User: The target is an abasic site processing protein from Erysipelotrichales, possibly one domain of it: MCGRYFLELKALMELEKCVDYEFERELLIAKDYYPGNEVPIIVSYDNRLDLKRARWGFKTFDNKLIINARSETLLEKVMFKNEVLNHRCIIPVSGFYEWDQHKHKFKFIDEENRIMLLAGIYRVVENQIEMTIITTLANESMKQIHQRMPLIITNEQMNSWLSKDNFKSILRIKPQPIKISSGVLQVSLF

The starting design is a 65-residue minibinder: VPGLDPFETEEDYELFRALVRELRARGISVQFLLDGLDDDSEAFLFFEDDGEPYFVLVLKSWLDR

Computed backbone of the complex, before any changes:
């Protein structure tokens, strides 16, 4: 489960250059982000990129938050179908964290330290934007650590993802390679 | 026939309930995170304690009991 990511100053500077509309500067904070936080997301408006404030997680009854949606099945789920058709977004991150079964923490970043773009969906409830991160099967960079990974898209795939006509092909991609920036690399030698 | 030990499963559920009660008694807000809506989706008890986030793997069915 993707439940924690971070933004750093370098990525914030890249993001400012990408967005076409004025936005709340309080959105651009270098920190770790986790479920329930308010986070910056990229949406398309009039074929240009806009930055919006969203809360991470679709809130349902009894303090339940739906924080991920599986690319393989989200078109079949009543809760996700309308949003993947109409309300696609991108979550810009510097990297994300994942723990293995032994609770070793791993930090994943782009191979060239560039901003990473995670595919997501959003909905509006009582004037609040809520988002969830789309996940897919882990690629070779990550599958030894965890079975799932965020659906990471390239800059070249951004327009297809945000387009009404082309987004479905993005749901089926295998994400680009990523690297471990920090984590436990200790191997017991016997 | 091997199967789940009802006693072991119920014991784990009671530990989960006790943890939630303890967190709430300490004034700590709890959230239940769903990793998708599929039948084999993972679920987590999430809370922050002293500024640190905690994720505890739980059975999705425990959230409906």
């Amino acid at each position: 489960m993707c439940g924690r990511y971070f933004l750093e100053l370098k990525a914030l500077m890249e993001l400012e250059k990408c967005v076409d509309y004025e936005f709340e500067r309080e959105l651009l904070i270098a920190k770790d982000y986790y479920p329930g936080n308010e986070v910056p997301i990229i949406v398309s408006y009039d074929n240009r990129l806009d930055l919006k404030r969203a809360r991470w997680g679709f809130k349902t009854f009894d303090n339940k938050l739906i924080i991920n949606a599986r690319s393989e099945t989200l078109l079949e789920k009543v809760m996700f179908k309308n949003e993947v058709l109409n309300h696609r977004c991108i979550i810009p991150v510097s990297g994300f964290y994942e723990w293995d079964q032994h609770k070793h923490k791993f930090k994943f970043i782009d191979e060239e330290n560039r901003i990473m773009l995670l595919a997501g969906i959003y909905r509006v409830v009582e004037n609040q934007i809520e988002m969830t991160i789309i996940t897919t099967l882990a690629n070779e960079s990550m599958k030894q650590i965890h079975q799932r990974m965020p659906l990471i898209i390239t800059n070249e795939q951004m327009n297809s993802w945000l387009s009404k006509d082309n987004f479905k092909s993005i749901l089926r991609i295998k994400p680009q390679p990523i690297k471990i920036s920090s984590g436990v690399l200790q191997v017991s030698l016997f | 026939v091997p199967g789940l030990d009802p006693f072991e499963t119920e014991e784990d559920y009671e530990l989960f309930r006790a943890l939630v009660r303890e967190l709430r008694a300490r004034g700590i807000s709890v959230q239940f995170l769903l990793d998708g809506l599929d039948d084999d989706s993972e679920a987590f008890l999430f809370f922050e304690d002293d500024g640190e986030p905690y994720f505890v793997l739980v059975l999705k069915s425990w959230l409906d009991r």

Where do they meet?

Reply: The binder's first strand, Gln31 to Leu34, pairs with the target's strand around Asn63 to Ile67. The following binder loop runs past target Met1, Asn68, Arg70, Thr73, Met79 and Phe80, while the binder's other strands cover target Tyr34 and Pro35. All structures and effects here are computed, from comparisons of predicted interfaces, and none is measured.

User: Each round modifies the best design so far, the incumbent. What happens with glutamate in place of Phe32 and tryptophan in place of Leu63?

Reply: Phe32 packs against target Asn63 and Lys64 and forms backbone hydrogen bonds with Asn63 and Leu65; Leu63 rests on Lys64. The pair is predicted to impair binding severely. No reliable pose emerges, and either swap could be responsible.

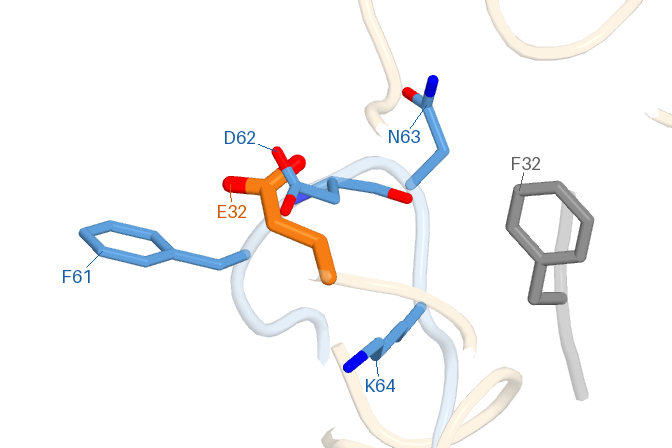
Glutamate in place of Phe32, overlaid on the earlier pose near target Asn63 and Lys64, with the old side chain gray, the new one orange and target residues blue. Throughout, dashed lines are the polar contacts of just the one model drawn; some don't hold up in repeat predictions, and the text doesn't count them.

User: And glutamate in place of Phe32 alone?

Reply: This removes the same ring from beside target Asn63 and Lys64, and the calculation strongly disfavors it. The pose is again uncertain, so this swap suffices without the tryptophan. Glutamate may support the pairing strand less well than phenylalanine.

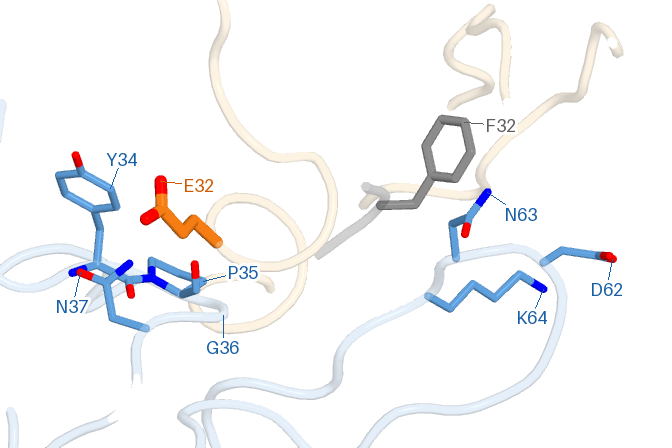
Glutamate in place of Phe32, overlaid on the earlier pose near target Asp62, Asn63 and Lys64.

User: What about phenylalanine in place of Leu4 with aspartate in place of Leu37?

Reply: Leu4 has no stable target contact, while Leu37 lies against target Ile66, Met79 and Phe80. Together the swaps are predicted to improve binding greatly, and both enter the incumbent. Phe4 finds no steady partner. Asp37 stays against Met79 and Phe80 and adds a backbone hydrogen bond to Lys77. Binder Asp38 gains a salt bridge with target Arg70, and Gln31 takes over from Phe32 in bonding to Asn63's backbone. An acidic loop plausibly suits this basic patch, though neither swap is tested alone.

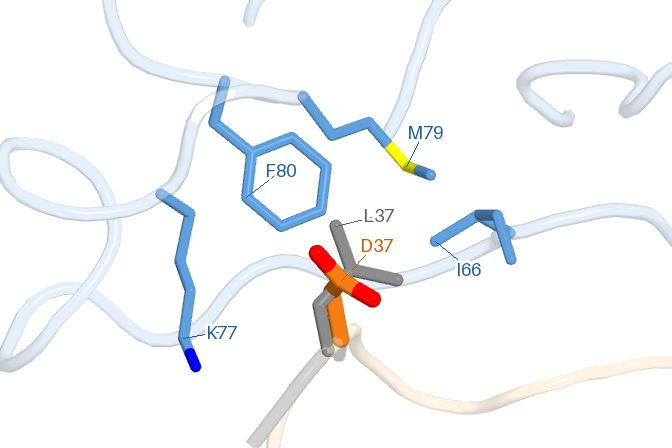
Aspartate in place of Leu37, with target Ile66, Lys77, Met79 and Phe80.

User: How does the new incumbent take glutamate in place of Gly3 and alanine in place of Gly36?

Reply: Binder Gly3 has no lasting contact, and Gly36 now just grazes target Ile66 and Asn68. The combination is heavily disfavored by the calculation. Glu3 finds no partner. Ala36 bonds to the backbone of Asn68 and touches Ala69 and Phe80, but binder Asp35 leaves target Met1 and Asp37 loses its bond to Lys77. That suggests a displaced loop.

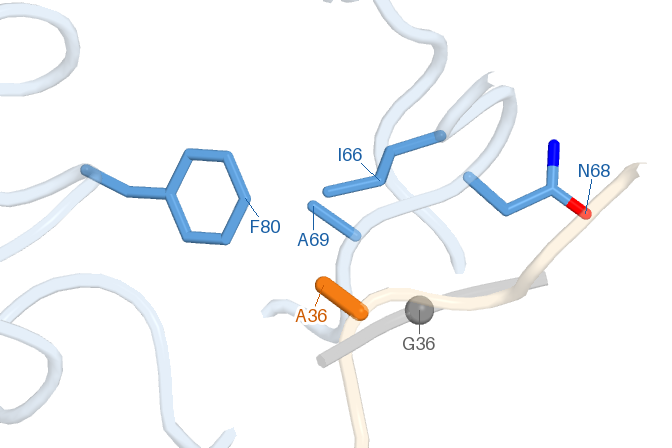
Alanine in place of Gly36, with target Ile66, Asn68, Ala69 and Phe80.

User: Suppose we put leucine in place of Gly36 and phenylalanine in place of Leu63?

Reply: The glycine skims target Ile66 and Asn68, and Leu63 leans on Lys64. Predicted binding suffers badly, with no dependable pose. Leucine might crowd the loop, but its effect cannot be separated from the phenylalanine's.

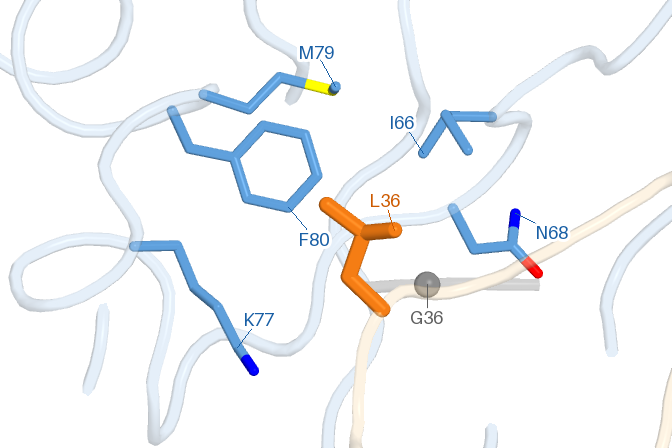
Leucine in place of Gly36, with target Ile66, Asn68 and Phe80.

User: What does alanine in place of Gly36 do by itself?

Reply: It adds just a methyl group beside target Ile66 and Asn68, and is predicted to impair binding sharply. Ala36 bonds to Asn68's backbone and meets Phe80, but the pose shifts, breaking the Asp35 contact with target Met1 and the Asp37 bond to Lys77. Glycine probably allows a backbone shape or close approach that a side chain obstructs.

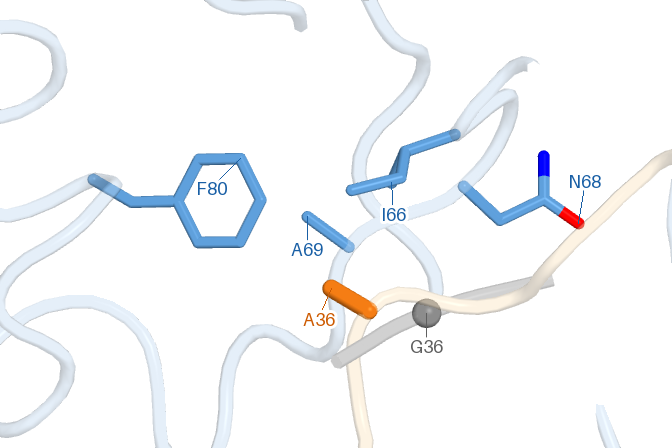
Alanine in place of Gly36, beside target Ile66, Asn68, Ala69 and Phe80.

User: How about threonine in place of Pro6?

Reply: Pro6 sits in the binder's opening loop without a steady target contact. The swap is favored by the calculation and joins the incumbent. Thr6 only brushes target Lys103, but its neighbor Asp5 now forms a salt bridge with that lysine. Removing proline's rigid ring may let the loop bring Asp5 within reach.

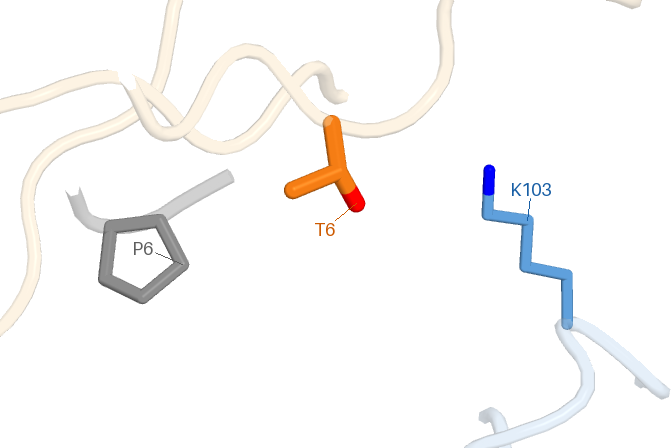
Threonine in place of Pro6 near target Lys103, with the old binder overlaid on the new pose.

User: And proline in place of Phe32?

Reply: By now Phe32's link to the target is backbone hydrogen bonding with Leu65. The calculation strongly disfavors proline here. Pro32 retains a bond to Leu65 and touches Lys64, but the binder shifts, and Asp5 loses target Lys103 while Asp35 loses Met1. Asp37 trades its backbone bond to Lys77 for a salt bridge. Like glutamate, proline may be a poorer support for this strand.

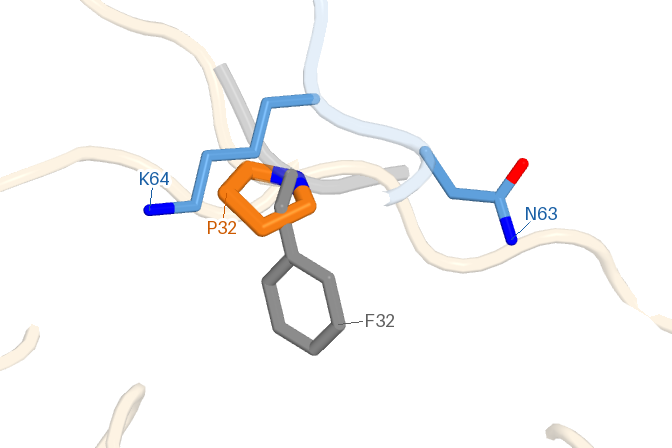
Proline in place of Phe32, with target Asn63 and Lys64.

User: With Thr6 present, what comes of alanine in place of Gly36?

Reply: The glycine still lightly touches target Ile66 and Asn68. A large loss in binding is predicted. Ala36 engages Asn68, Ala69 and Phe80, while the loop again gives up its Met1 contact and its backbone bond to Lys77. The change at position 6 apparently does nothing to relieve this loop.

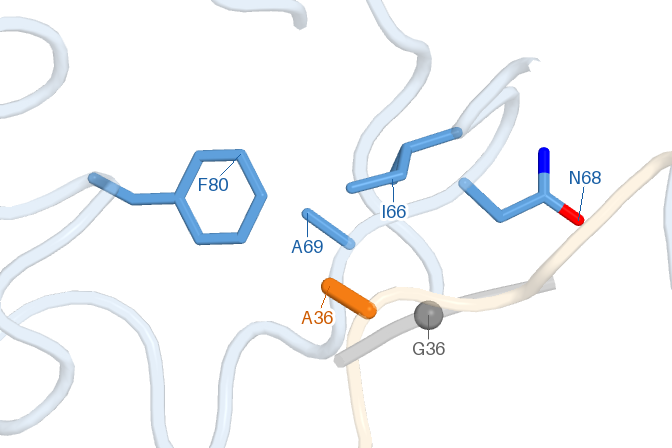
Alanine in place of Gly36, near target Ile66, Asn68, Ala69 and Phe80.

User: What about glutamate in place of Gly3 alone?

Reply: Binder Gly3 has no regular partner on the target. Predicted binding is essentially unchanged, so the incumbent stays. Glu3 forms salt bridges with target Arg4 and Lys105 and packs against Trp99, yet these bring no clear gain. Perhaps the cost of ordering a flexible, water-exposed end offsets them.

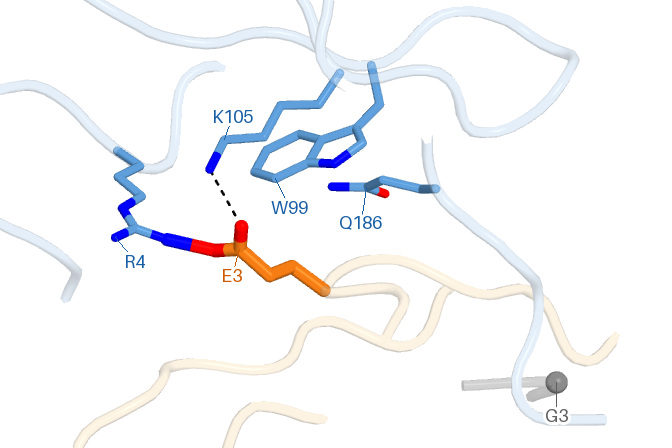
Glutamate in place of Gly3 near target Arg4, Trp99 and Lys105, with the old binder overlaid on the new pose.

User: What follows from alanine in place of Asp5 and valine in place of Glu42?

Reply: Asp5 makes the salt bridge to target Lys103; Glu42, in a loop, has no stable target contact. This pair is strongly disfavored by the calculation and yields no trustworthy pose. Alanine cannot keep the bridge, but earlier designs dock without it, so the valine may matter too.

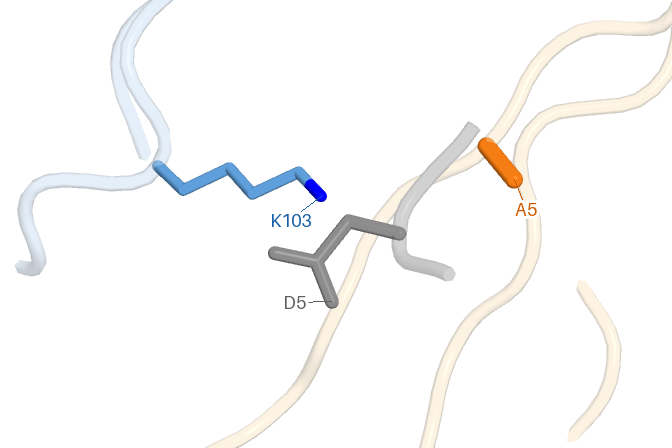
Alanine in place of Asp5, with target Lys103.

User: And tryptophan in place of Asp38?

Reply: Asp38 forms salt bridges with target Arg70 and Lys77 and a hydrogen bond with Thr73. The swap is predicted to impair binding substantially. Trp38 merely rests against Lys77, and neighboring Asp37 loses its Lys77 bond and Met79 contact. A bulky neutral ring seems ill suited to a pocket that pairs with a small carboxylate.

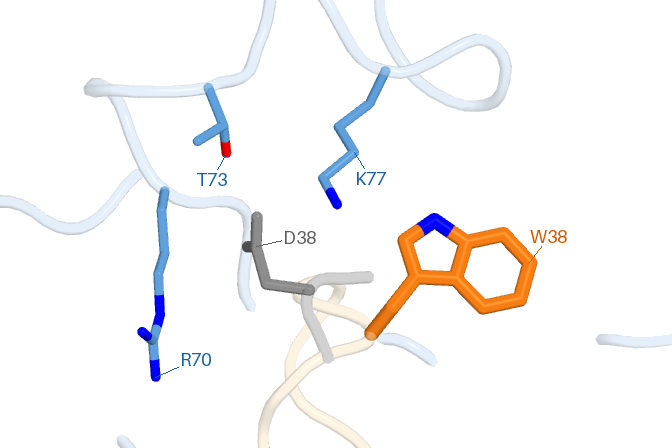
Tryptophan in place of Asp38, with target Arg70, Thr73 and Lys77.

User: How does glutamine in place of Asp5 fare with leucine in place of Glu48?

Reply: Asp5 pairs with target Lys103, and Glu48 lies against target Tyr34. The calculation disfavors the combination by a wide margin, and cannot place the binder with confidence. Both swaps remove a negative charge, which might matter, but their separate effects are unknown.

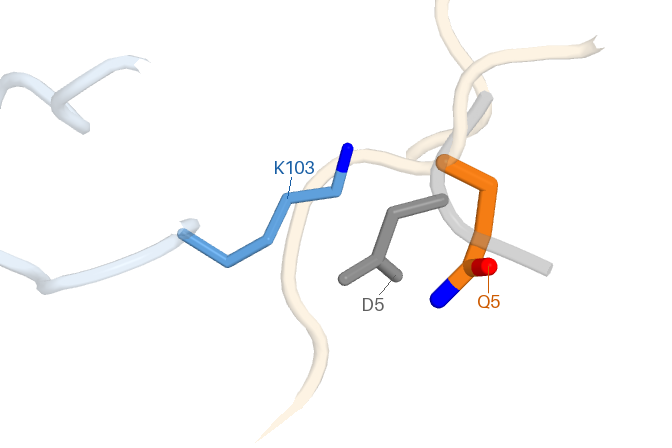
Glutamine in place of Asp5, with target Lys103.

User: What about asparagine in place of Asp35?

Reply: Asp35 packs against target Met1 and Asn68. Despite the similar shape, asparagine is predicted to impair binding greatly. Asn35 keeps Asn68 but leaves Met1, and Asp37 moves from Lys77, Met79 and Phe80 toward Arg70. The negative charge may anchor the loop, possibly through attraction to the target's amino terminus.

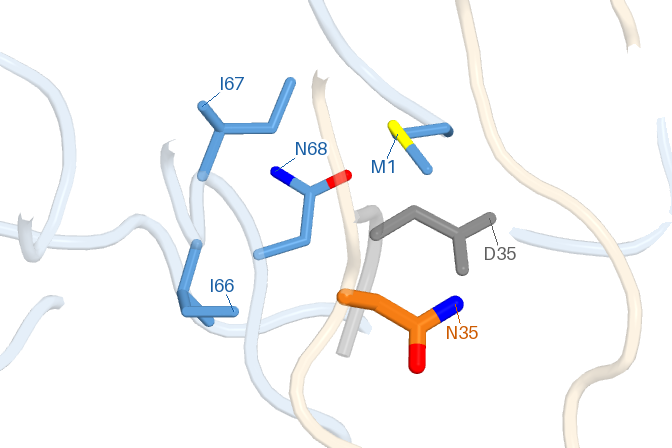
Asparagine in place of Asp35, with target Met1, Ile66, Ile67 and Asn68.

User: And glutamate in place of Arg17 alongside alanine in place of Gly36?

Reply: Arg17, on the binder's first helix, has no steady target contact, and Gly36 grazes target Ile66 and Asn68. The pair is heavily disfavored by the calculation. Glu17 gains no partner, Ala36 meets Phe80, and the pose shifts, costing links to Met1, Lys77 and Met79. Alanine alone could account for the result.

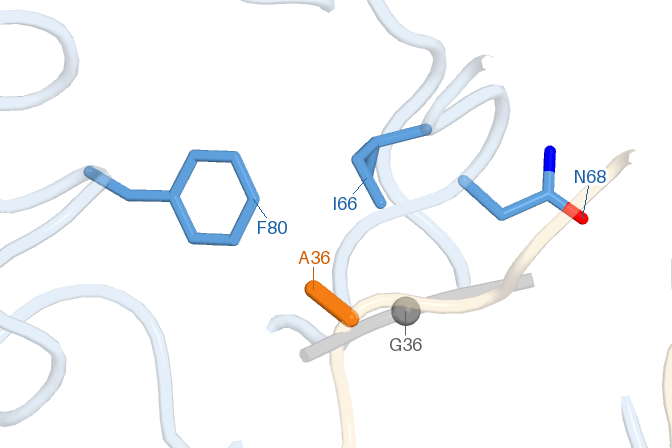
Alanine in place of Gly36, with target Ile66, Asn68 and Phe80.

User: What does histidine in place of Phe47 do?

Reply: Phe47 lies on the binder's second strand, with no consistent target contact. Histidine there is predicted to impair binding severely, leaving no credible pose. Interface contacts do not explain this; the phenylalanine may help hold the binder's own fold together.

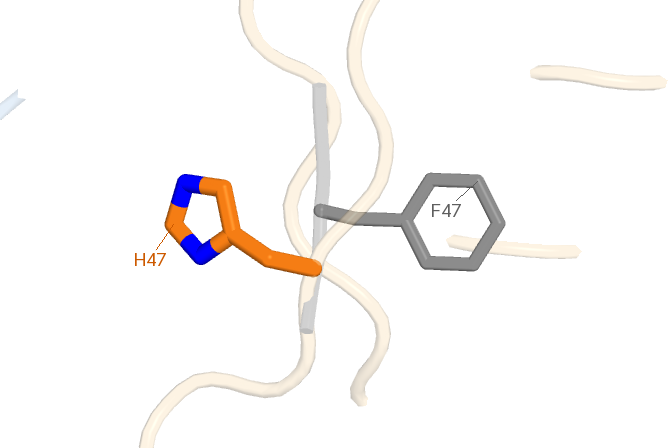
Histidine in place of Phe47, overlaid on the earlier pose, with no target residue close enough to draw.

User: How about isoleucine in place of Gln31 and valine in place of Glu42?

Reply: Gln31 hydrogen bonds to the backbone of target Asn63 and packs against Leu65, while Glu42 has no steady partner. The calculation strongly disfavors these swaps and finds no reliable pose. Isoleucine's side chain cannot hydrogen bond, but Val42 also appears in an earlier variant without a pose, so the cause stays open.

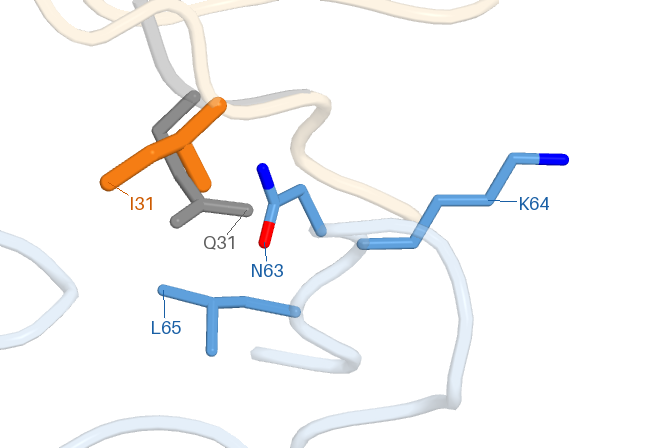
Isoleucine in place of Gln31, with target Asn63, Lys64 and Leu65.

User: And isoleucine in place of Gln31 with alanine in place of Gly36?

Reply: Gln31 contacts target Asn63 and Leu65, and Gly36 skims Ile66 and Asn68. Predicted binding falls steeply. Ile31 keeps Leu65 but loses the Asn63 bond. Ala36 engages Asn68, Ala69 and Phe80, while loop contacts with Met1, Lys77 and Met79 disappear. This resembles the other Ala36 variants, so the isoleucine's share is unclear.

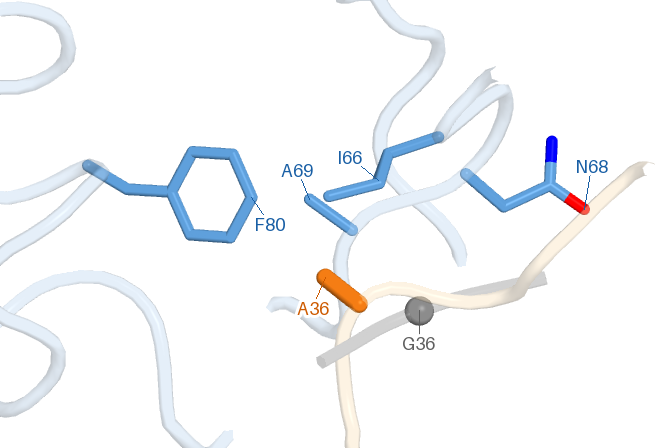
Alanine in place of Gly36, among target Ile66, Asn68, Ala69 and Phe80.

User: Which design comes out best overall?

Reply: The one with phenylalanine in place of Leu4, threonine in place of Pro6 and aspartate in place of Leu37. It is predicted to bind far better than the starting design, with a confidently modelled interface.

Its sequence is: VPGFDTFETEEDYELFRALVRELRARGISVQFLLDGDDDDSEAFLFFEDDGEPYFVLVLKSWLDR

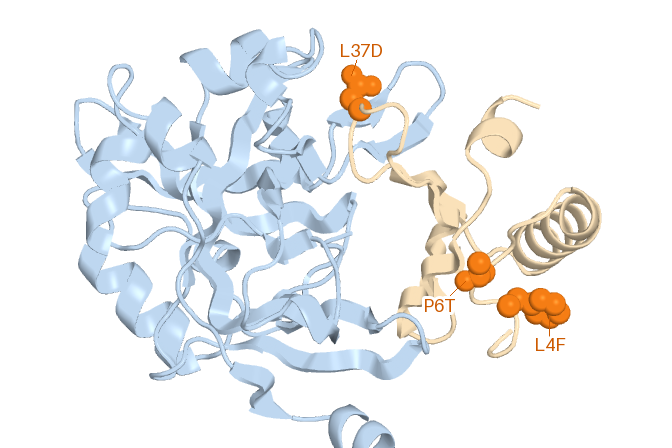
The final complex, with the target pale blue, the binder pale orange and side chains that differ from the start as orange spheres.

User: What does this target want from a binder?

Reply: The predictions favor a strand that pairs with target Leu65 and Ile67 through the backbones of binder Phe32 and Leu34, with Gln31 bonding to Asn63. Hydrophobic Leu33, Phe44, Phe46 and Phe55 cover the surface around target Met1, Tyr34 and Pro35.

They also favor an acidic loop after that strand: Asp35 against target Met1, glycine at 36, Asp37 beside Lys77, Met79 and Phe80, and Asp38 and Asp40 facing Arg70. Threonine at binder position 6 is preferred to proline, apparently helping Asp5 reach target Lys103.

The changes they argue against are a side chain at binder position 36, even alanine's, asparagine at 35, tryptophan at 38, glutamate or proline at 32, and histidine at 47. Extra contacts, such as those of binder Glu3, need not improve predicted binding, and they seem a poor trade when they displace the acidic loop.